Designing a small binder against TsaE

A protein surface that mixes greasy side chains, charges and exposed backbone poses an awkward chemical problem. A binder has to cover the greasy parts, yet any polar group it buries along the way gives up water and needs a new partner. That was the problem on TsaE, a tRNA threonylcarbamoyladenosine biosynthesis protein from Actinomycetota.

The target sequence was: MIVVEAPTPGDTRRIGRALAGLVQPGDIILLSGSLGAGKTVLAAGIGEGIGVAEPLTSPSFVLARHYRDGFMPLLHADVYRIGSAGEFEDLDLIEAARDGVLLIEWGDVVAGRLPDTCLSVEIEGGGDGTRTIRLRPSEPWSGRPLEPAMREAARGARG

The starting design, a 75-residue minibinder, was: MTLEEAIERMDRVFDAHDEKKRRGEDPFAGLVTEEELEELRRVIMAVDEEDFIFPGGRKGMERFFEEMARALRRQ

In silico complex, binder last:
Amino acid sequence: MIVVEAPTPGDTRRIGRALAGLVQPGDIILLSGSLGAGKTVLAAGIGEGIGVAEPLTSPSFVLARHYRDGFMPLLHADVYRIGSAGEFEDLDLIEAARDGVLLIEWGDVVAGRLPDTCLSVEIEGGGDGTRTIRLRPSEPWSGRPLEPAMREAARGARG
Amino acid sequence: MTLEEAIERMDRVFDAHDEKKRRGEDPFAGLVTEEELEELRRVIMAVDEEDFIFPGGRKGMERFFEEMARALRRQ
Repeated sequence: MIVVEAPTPGDTRRIGRALAGLVQPGDIILLSGSLGAGKTVLAAGIGEGIGVAEPLTSPSFVLARHYRDGFMPLLHADVYRIGSAGEFEDLDLIEAARDGVLLIEWGDVVAGRLPDTCLSVEIEGGGDGTRTIRLRPSEPWSGRPLEPAMREAARGARG
Repeated sequence: MTLEEAIERMDRVFDAHDEKKRRGEDPFAGLVTEEELEELRRVIMAVDEEDFIFPGGRKGMERFFEEMARALRRQ
């Protein structure tokens, strides 16, 4: 498990941009955390890093939105409104996203219905605005320099 | 109405629908005006199905709009 701190939303976004540099087609990233914890800010950072021109915003009642203008397709889903695991399975998001990356906000709710090859990212907010970001890579990620990239992004070593 | 405005409005429509259902009321009654319904339906149903995934798919959204239209005719 990798743990980094993000004192500001800009830090959360930078961590997302760094994560985007490591994603590969077929990846699934589960974003969990309470309402307002920063899941959408992290997702926006990932979108920026992939080169999506529009800022990612929460899909809201539209359960998932596909972005195709970056260097790989990105399917951004928010499963907060899904009332059952059966509704989730009926969406077939994994198939829809197979040529790119699937980002699922509230992914802990549906984690049992997804392959064990996902990257799980938990974001916890303190009362002071600082975020703690916990990344739990699965086997496909073990060969990628995830920990060095996350620690560098957290230090703000851009310059 | 822009697509982003329509999405935000529909989010509030779904919230109101769910609240009315919890209270045992007609969940489609009074959600939108006729003008809003026409505008929302036009904007939302024009999106590319490959880019947007709705609850119940395109057919599910069409049924939702039809139920709101029926509720307006009952008022």

Nothing here rests on a binding measurement; every structure and every effect was predicted. Each mutant carried one swap in the binder and was compared with the reference, the best design up to that point. The starting design could not be placed reliably on the target, which made comparisons with it tentative.

When I53E was introduced into the reference, predicted binding declined. The swap put a carboxylate in place of a branched hydrocarbon on the binder's strand. Neither version had a trustworthy pose, so no contact could account for the drop.

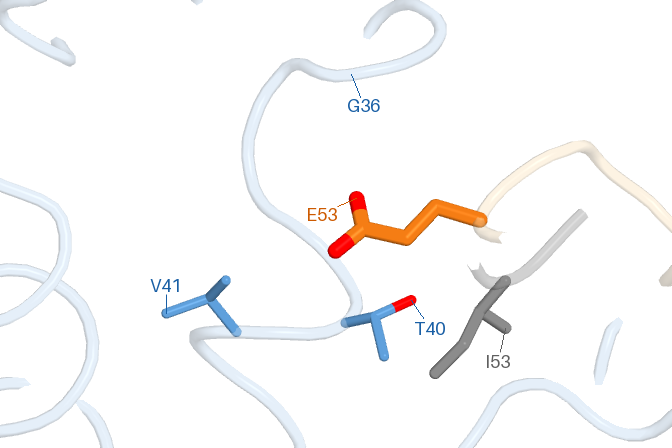
I53E near target G36, T40 and V41, with the old binder laid onto the new pose; the old side chain is gray, the new one orange and the target's residues blue. Dashes in these pictures mark polar contacts in a single prediction; some don't hold up in repeat predictions, and the text doesn't count them.

The F54Y mutant was a weaker predicted binder than the reference. It added only a hydroxyl to the next ring along the strand, but its placement was again too uncertain to show why that mattered.

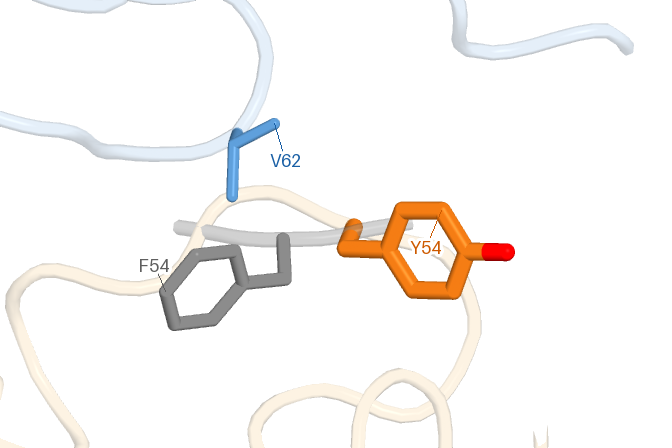
F54Y near target V62, with the old binder laid onto the new pose.

Predicted binding with I53R worsened, still without a settled pose. Both signs of charge had now fared worse than isoleucine, which suggested a preference for a nonpolar, strand-forming residue here.

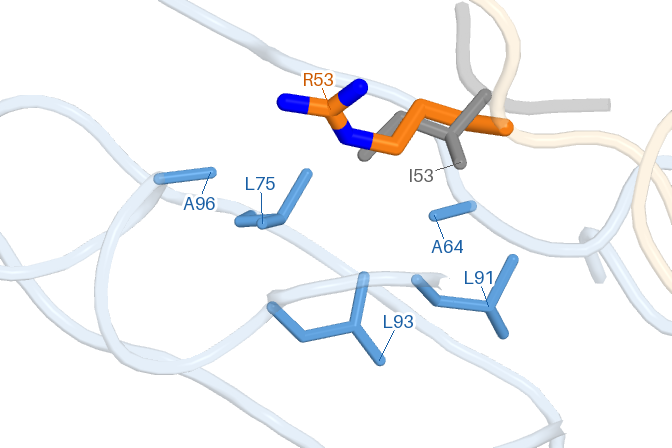
I53R with target A64, L75, L91, L93 and A96.

When E4R reversed a charge in the binder's first helix, predicted binding held steady. The pose remained unresolved, and the starting design stayed the reference.

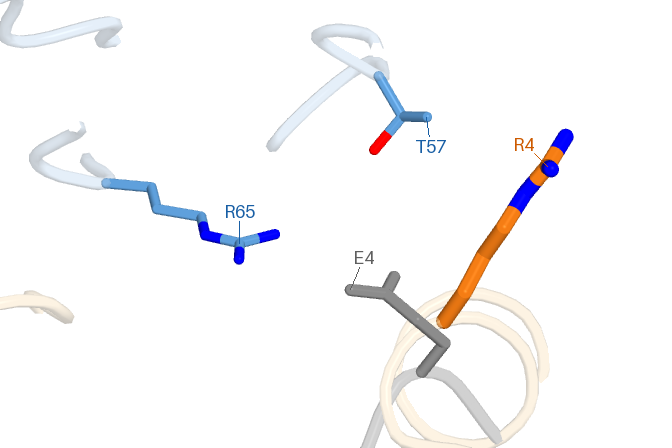
E4R with target T57 and R65.

The D11W mutant was expected to bind more weakly than the reference. A small acid in the first helix had become a bulky indole, with no reliable contacts on either side to explain the loss.

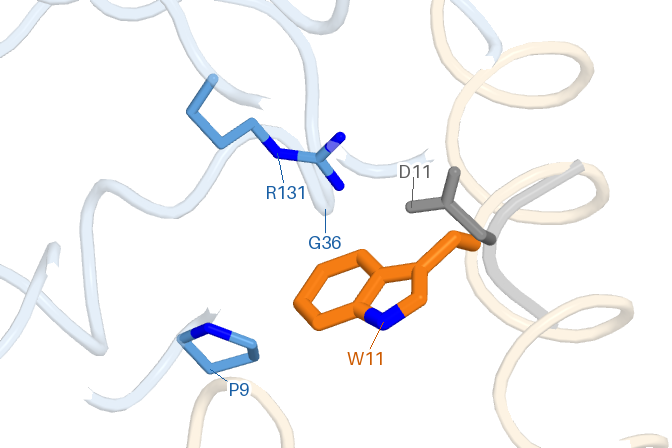
D11W near target P9, G36 and R131, with the old binder laid onto the new pose.

Predicted binding with F52L improved, and a credible pose appeared. The new leucine, on the binder's strand, rested against target R65. An arginine's hydrocarbon stem can be a good nonpolar partner, and a flexible leucine may have fitted there more easily than a rigid ring. F52L was carried forward as the reference.

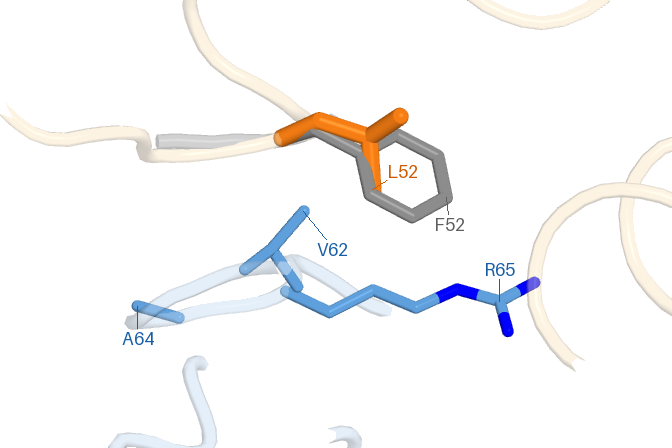
F52L with target V62, A64 and R65.

When F14L went into this new reference, computed binding declined. The phenylalanine, in the first helix, had lain against target S60 and R81, and with leucine the pose became uncertain. The broad aromatic face apparently offered something that a smaller aliphatic group could not.

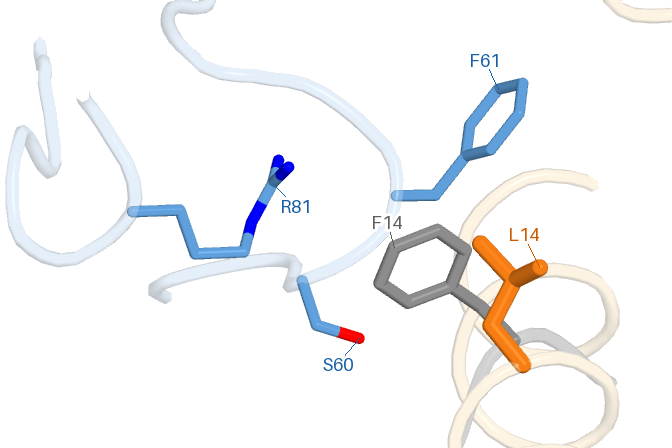
F14L with target S60, F61 and R81, the mutant laid onto the earlier design's pose.

The D11P mutant was predicted to be a far weaker binder. The aspartate had touched target P59 and hydrogen-bonded to the backbone of S60 and F61; the mutant had no dependable pose. Proline could not make those side-chain bonds, and it probably distorted the helix as well.

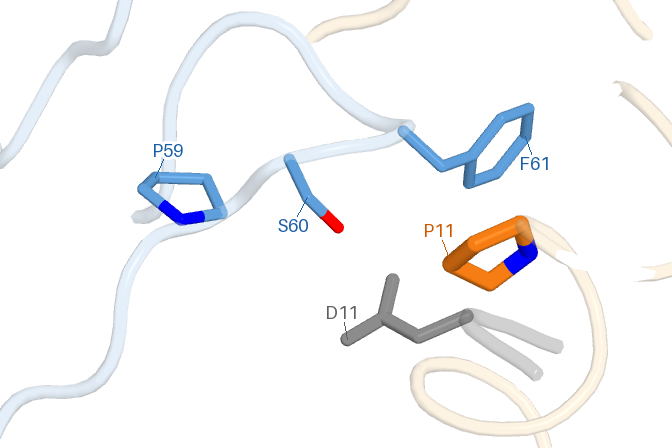
D11P with target P59, S60 and F61.

Predicted binding with I7Y worsened sharply. The isoleucine, one helical turn before position 11, had nestled against target P59 and R65, and with tyrosine the model no longer placed the binder reliably. The ring may have been too large for that space.

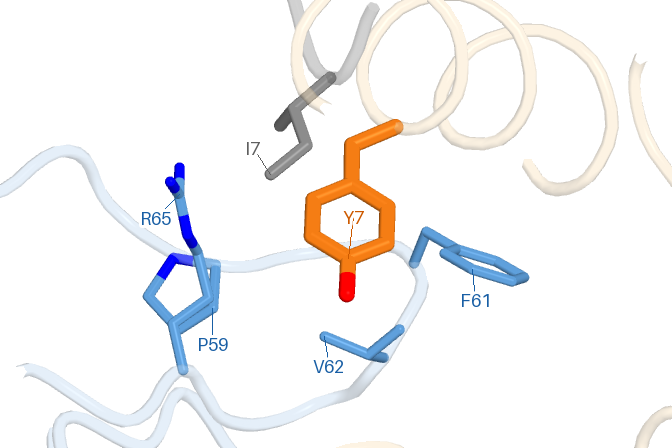
I7Y with target P59, F61, V62 and R65.

When M10R was introduced, modelled binding fell steeply and the pose was lost. This first-helix methionine had pressed against the ring of target F61. Arginine is also long and flexible, but its charged tip was probably costly to bury in a spot suited to a greasy chain.

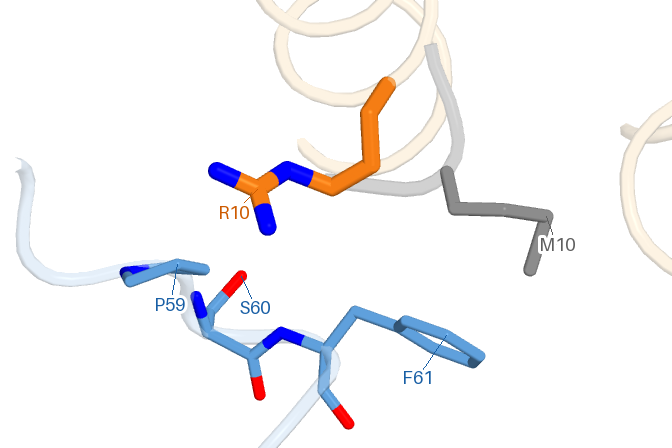
M10R with target P59, S60 and F61, the mutant laid onto the earlier design's pose.

The I7N mutant was a much weaker predicted binder, with no reliable pose to replace the isoleucine's packing on target P59 and R65. Asparagine is small, so bulk alone could not explain both results at this position. Together they pointed to a need for a compact, nonpolar side chain.

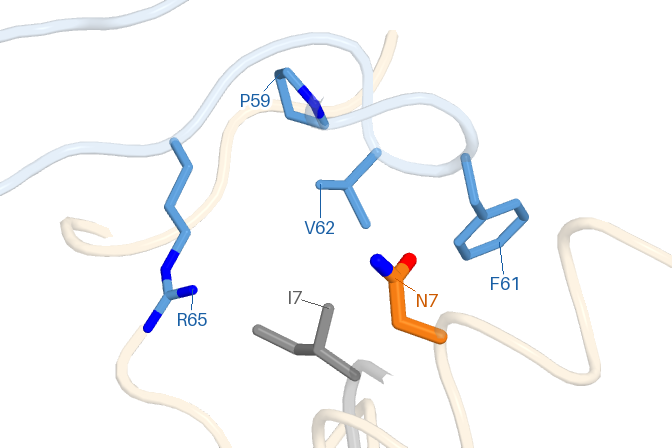
I7N with target P59, F61, V62 and R65.

Predicted binding with F14A worsened, although a pose survived. Alanine touched target F61 instead of S60 and R81, and binder M61 also reached that ring. Meanwhile binder D11 left target P59, binder D15 lost its hydrogen bond to S60, and binder I44 left F61. As with leucine, a smaller residue seemed unable to support the interface the way phenylalanine had.

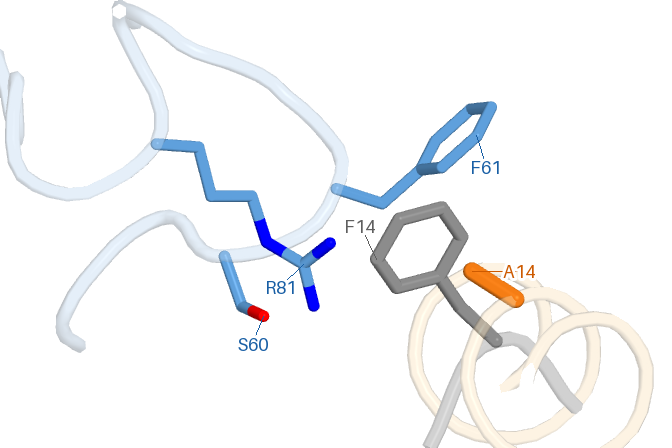
F14A with target S60, F61 and R81.

When L52V was introduced, predicted binding declined and the placement became doubtful again. Valine generally suits strands, but it may have been too short to reproduce the leucine's contact with target R65. Of the three residues seen here, the middle size had done best.

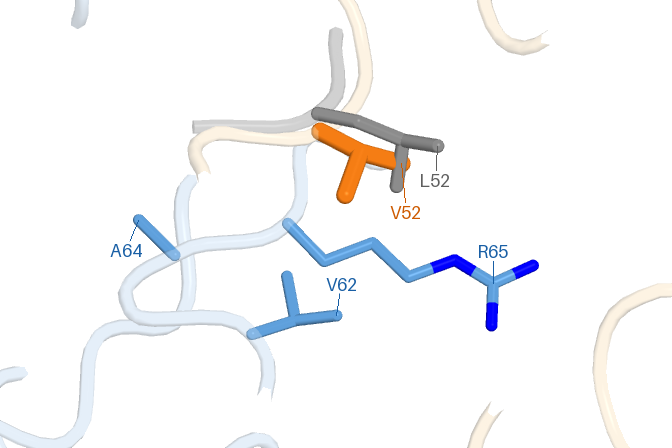
L52V with target V62, A64 and R65.

The D11N mutant was computed to be a weaker binder than the reference. The amide hydrogen-bonded to target S60 and to the backbone of S58 and F61, but gave up the aspartate's packing on P59 and its bond to the S60 backbone. Binder L3 gained contact with target R65, while binder F14 and D15 lost theirs with S60. A charged carboxylate is a stronger acceptor than an amide, which may be why similar shape was not enough.

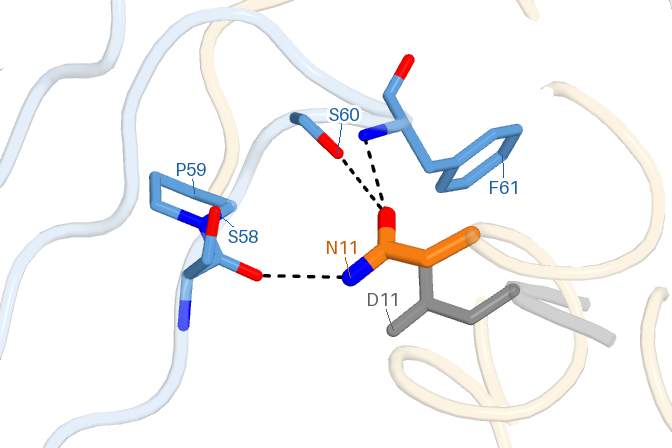
D11N with target S58, P59, S60 and F61.

Predicted binding with E4Y held. The glutamate had formed a salt bridge with target R65 but also sat against the like charge of target E54. Tyrosine shed both the attraction and the repulsion and lay against target E54 and P55, so gains and losses may have cancelled. The reference kept its glutamate.

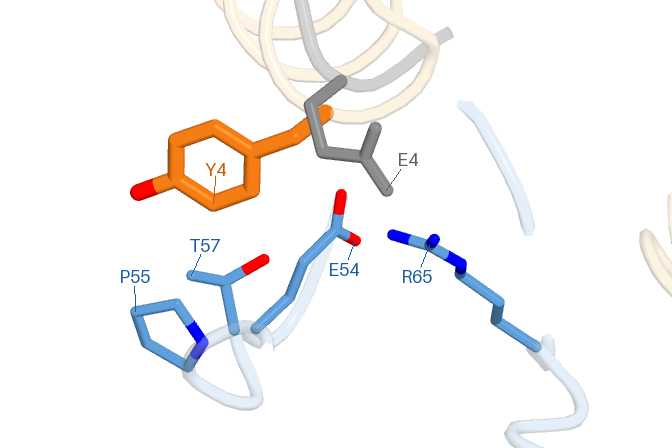
E4Y with target E54, P55, T57 and R65.

When E50Q was introduced, predicted binding improved greatly. In the loop before the binder's strand, glutamate had made a salt bridge with target R68, whereas glutamine only grazed H66. Elsewhere, binder P55 gained packing on target F61 and V62, and binder M61 on F61. Binder D11 lost its bond to the F61 backbone, and binder F14 and D15 lost their contacts with S60. The local contacts did not explain the gain; perhaps releasing the salt bridge let the binder settle more snugly around target F61. E50Q joined F52L in the reference.

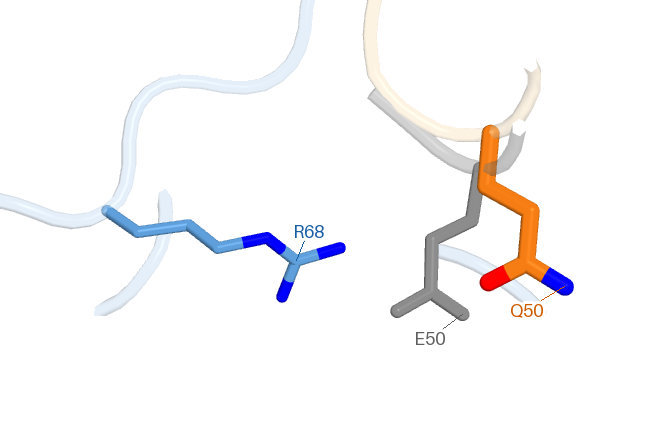
E50Q with target R68.

The P55R mutant was a stronger predicted binder than that reference. Proline, in the loop just past the binder's strand, had packed against target F61, V62 and L63. Arginine kept that packing and added a salt bridge with D78, hydrogen bonds to the backbone of S60, V62 and D78, and a main-chain hydrogen bond with F61. Unlike proline, arginine has a backbone NH to donate, and its charged tip found ready acceptors here, which plausibly explained the gain. This swap was also kept.

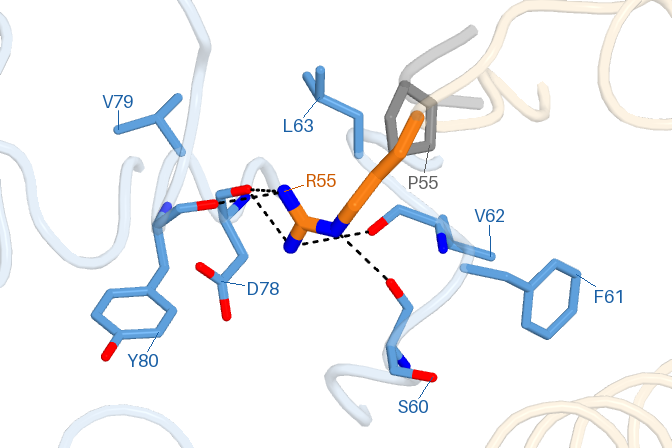
P55R with target S60, F61, V62, L63, D78, V79 and Y80.

The best design overall therefore carried E50Q, F52L and P55R. It had a confidently modelled interface and was predicted to bind far better than the start.

Its sequence was: MTLEEAIERMDRVFDAHDEKKRRGEDPFAGLVTEEELEELRRVIMAVDEQDLIFRGGRKGMERFFEEMARALRRQ

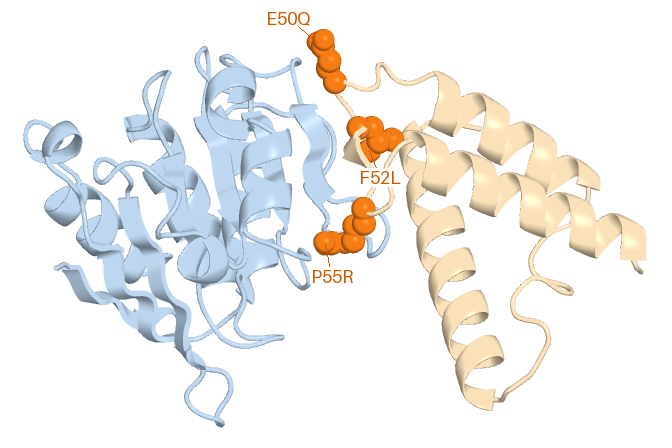
The final complex, with the target in pale blue, the binder in pale orange and the side chains that differ from the start as orange spheres.

What the predictions favored was, first, a nonpolar cradle for target F61, built from binder I7, M10, F14, F54 and M61 along with R55. Position 7 did best with a compact hydrophobe, position 10 with an uncharged greasy chain, and positions 14 and 54 with phenylalanine, though the evidence at 54 was tentative. Beside that cradle, aspartate was preferred at 11, where it hydrogen-bonded to target S60.

They also favored pairing with the target's strand. Binder I53 made main-chain hydrogen bonds with target L63 and A64, binder D51 did so with H66 while forming a salt bridge with R68, and leucine at 52 covered V62 and R65. On either side, the preferred residues were a neutral glutamine at 50 and an arginine at 55 that reached target D78. Position 4 was tolerant.

The predictions argued against bulky or polar residues at 7, arginine at 10, tryptophan, proline or even an amide at 11, smaller side chains at 14, phenylalanine or valine at 52 and, less certainly, charge at 53. A salt bridge alone was no reason to keep a residue: the computed interface favored charges in some places, and did far better without one at 50.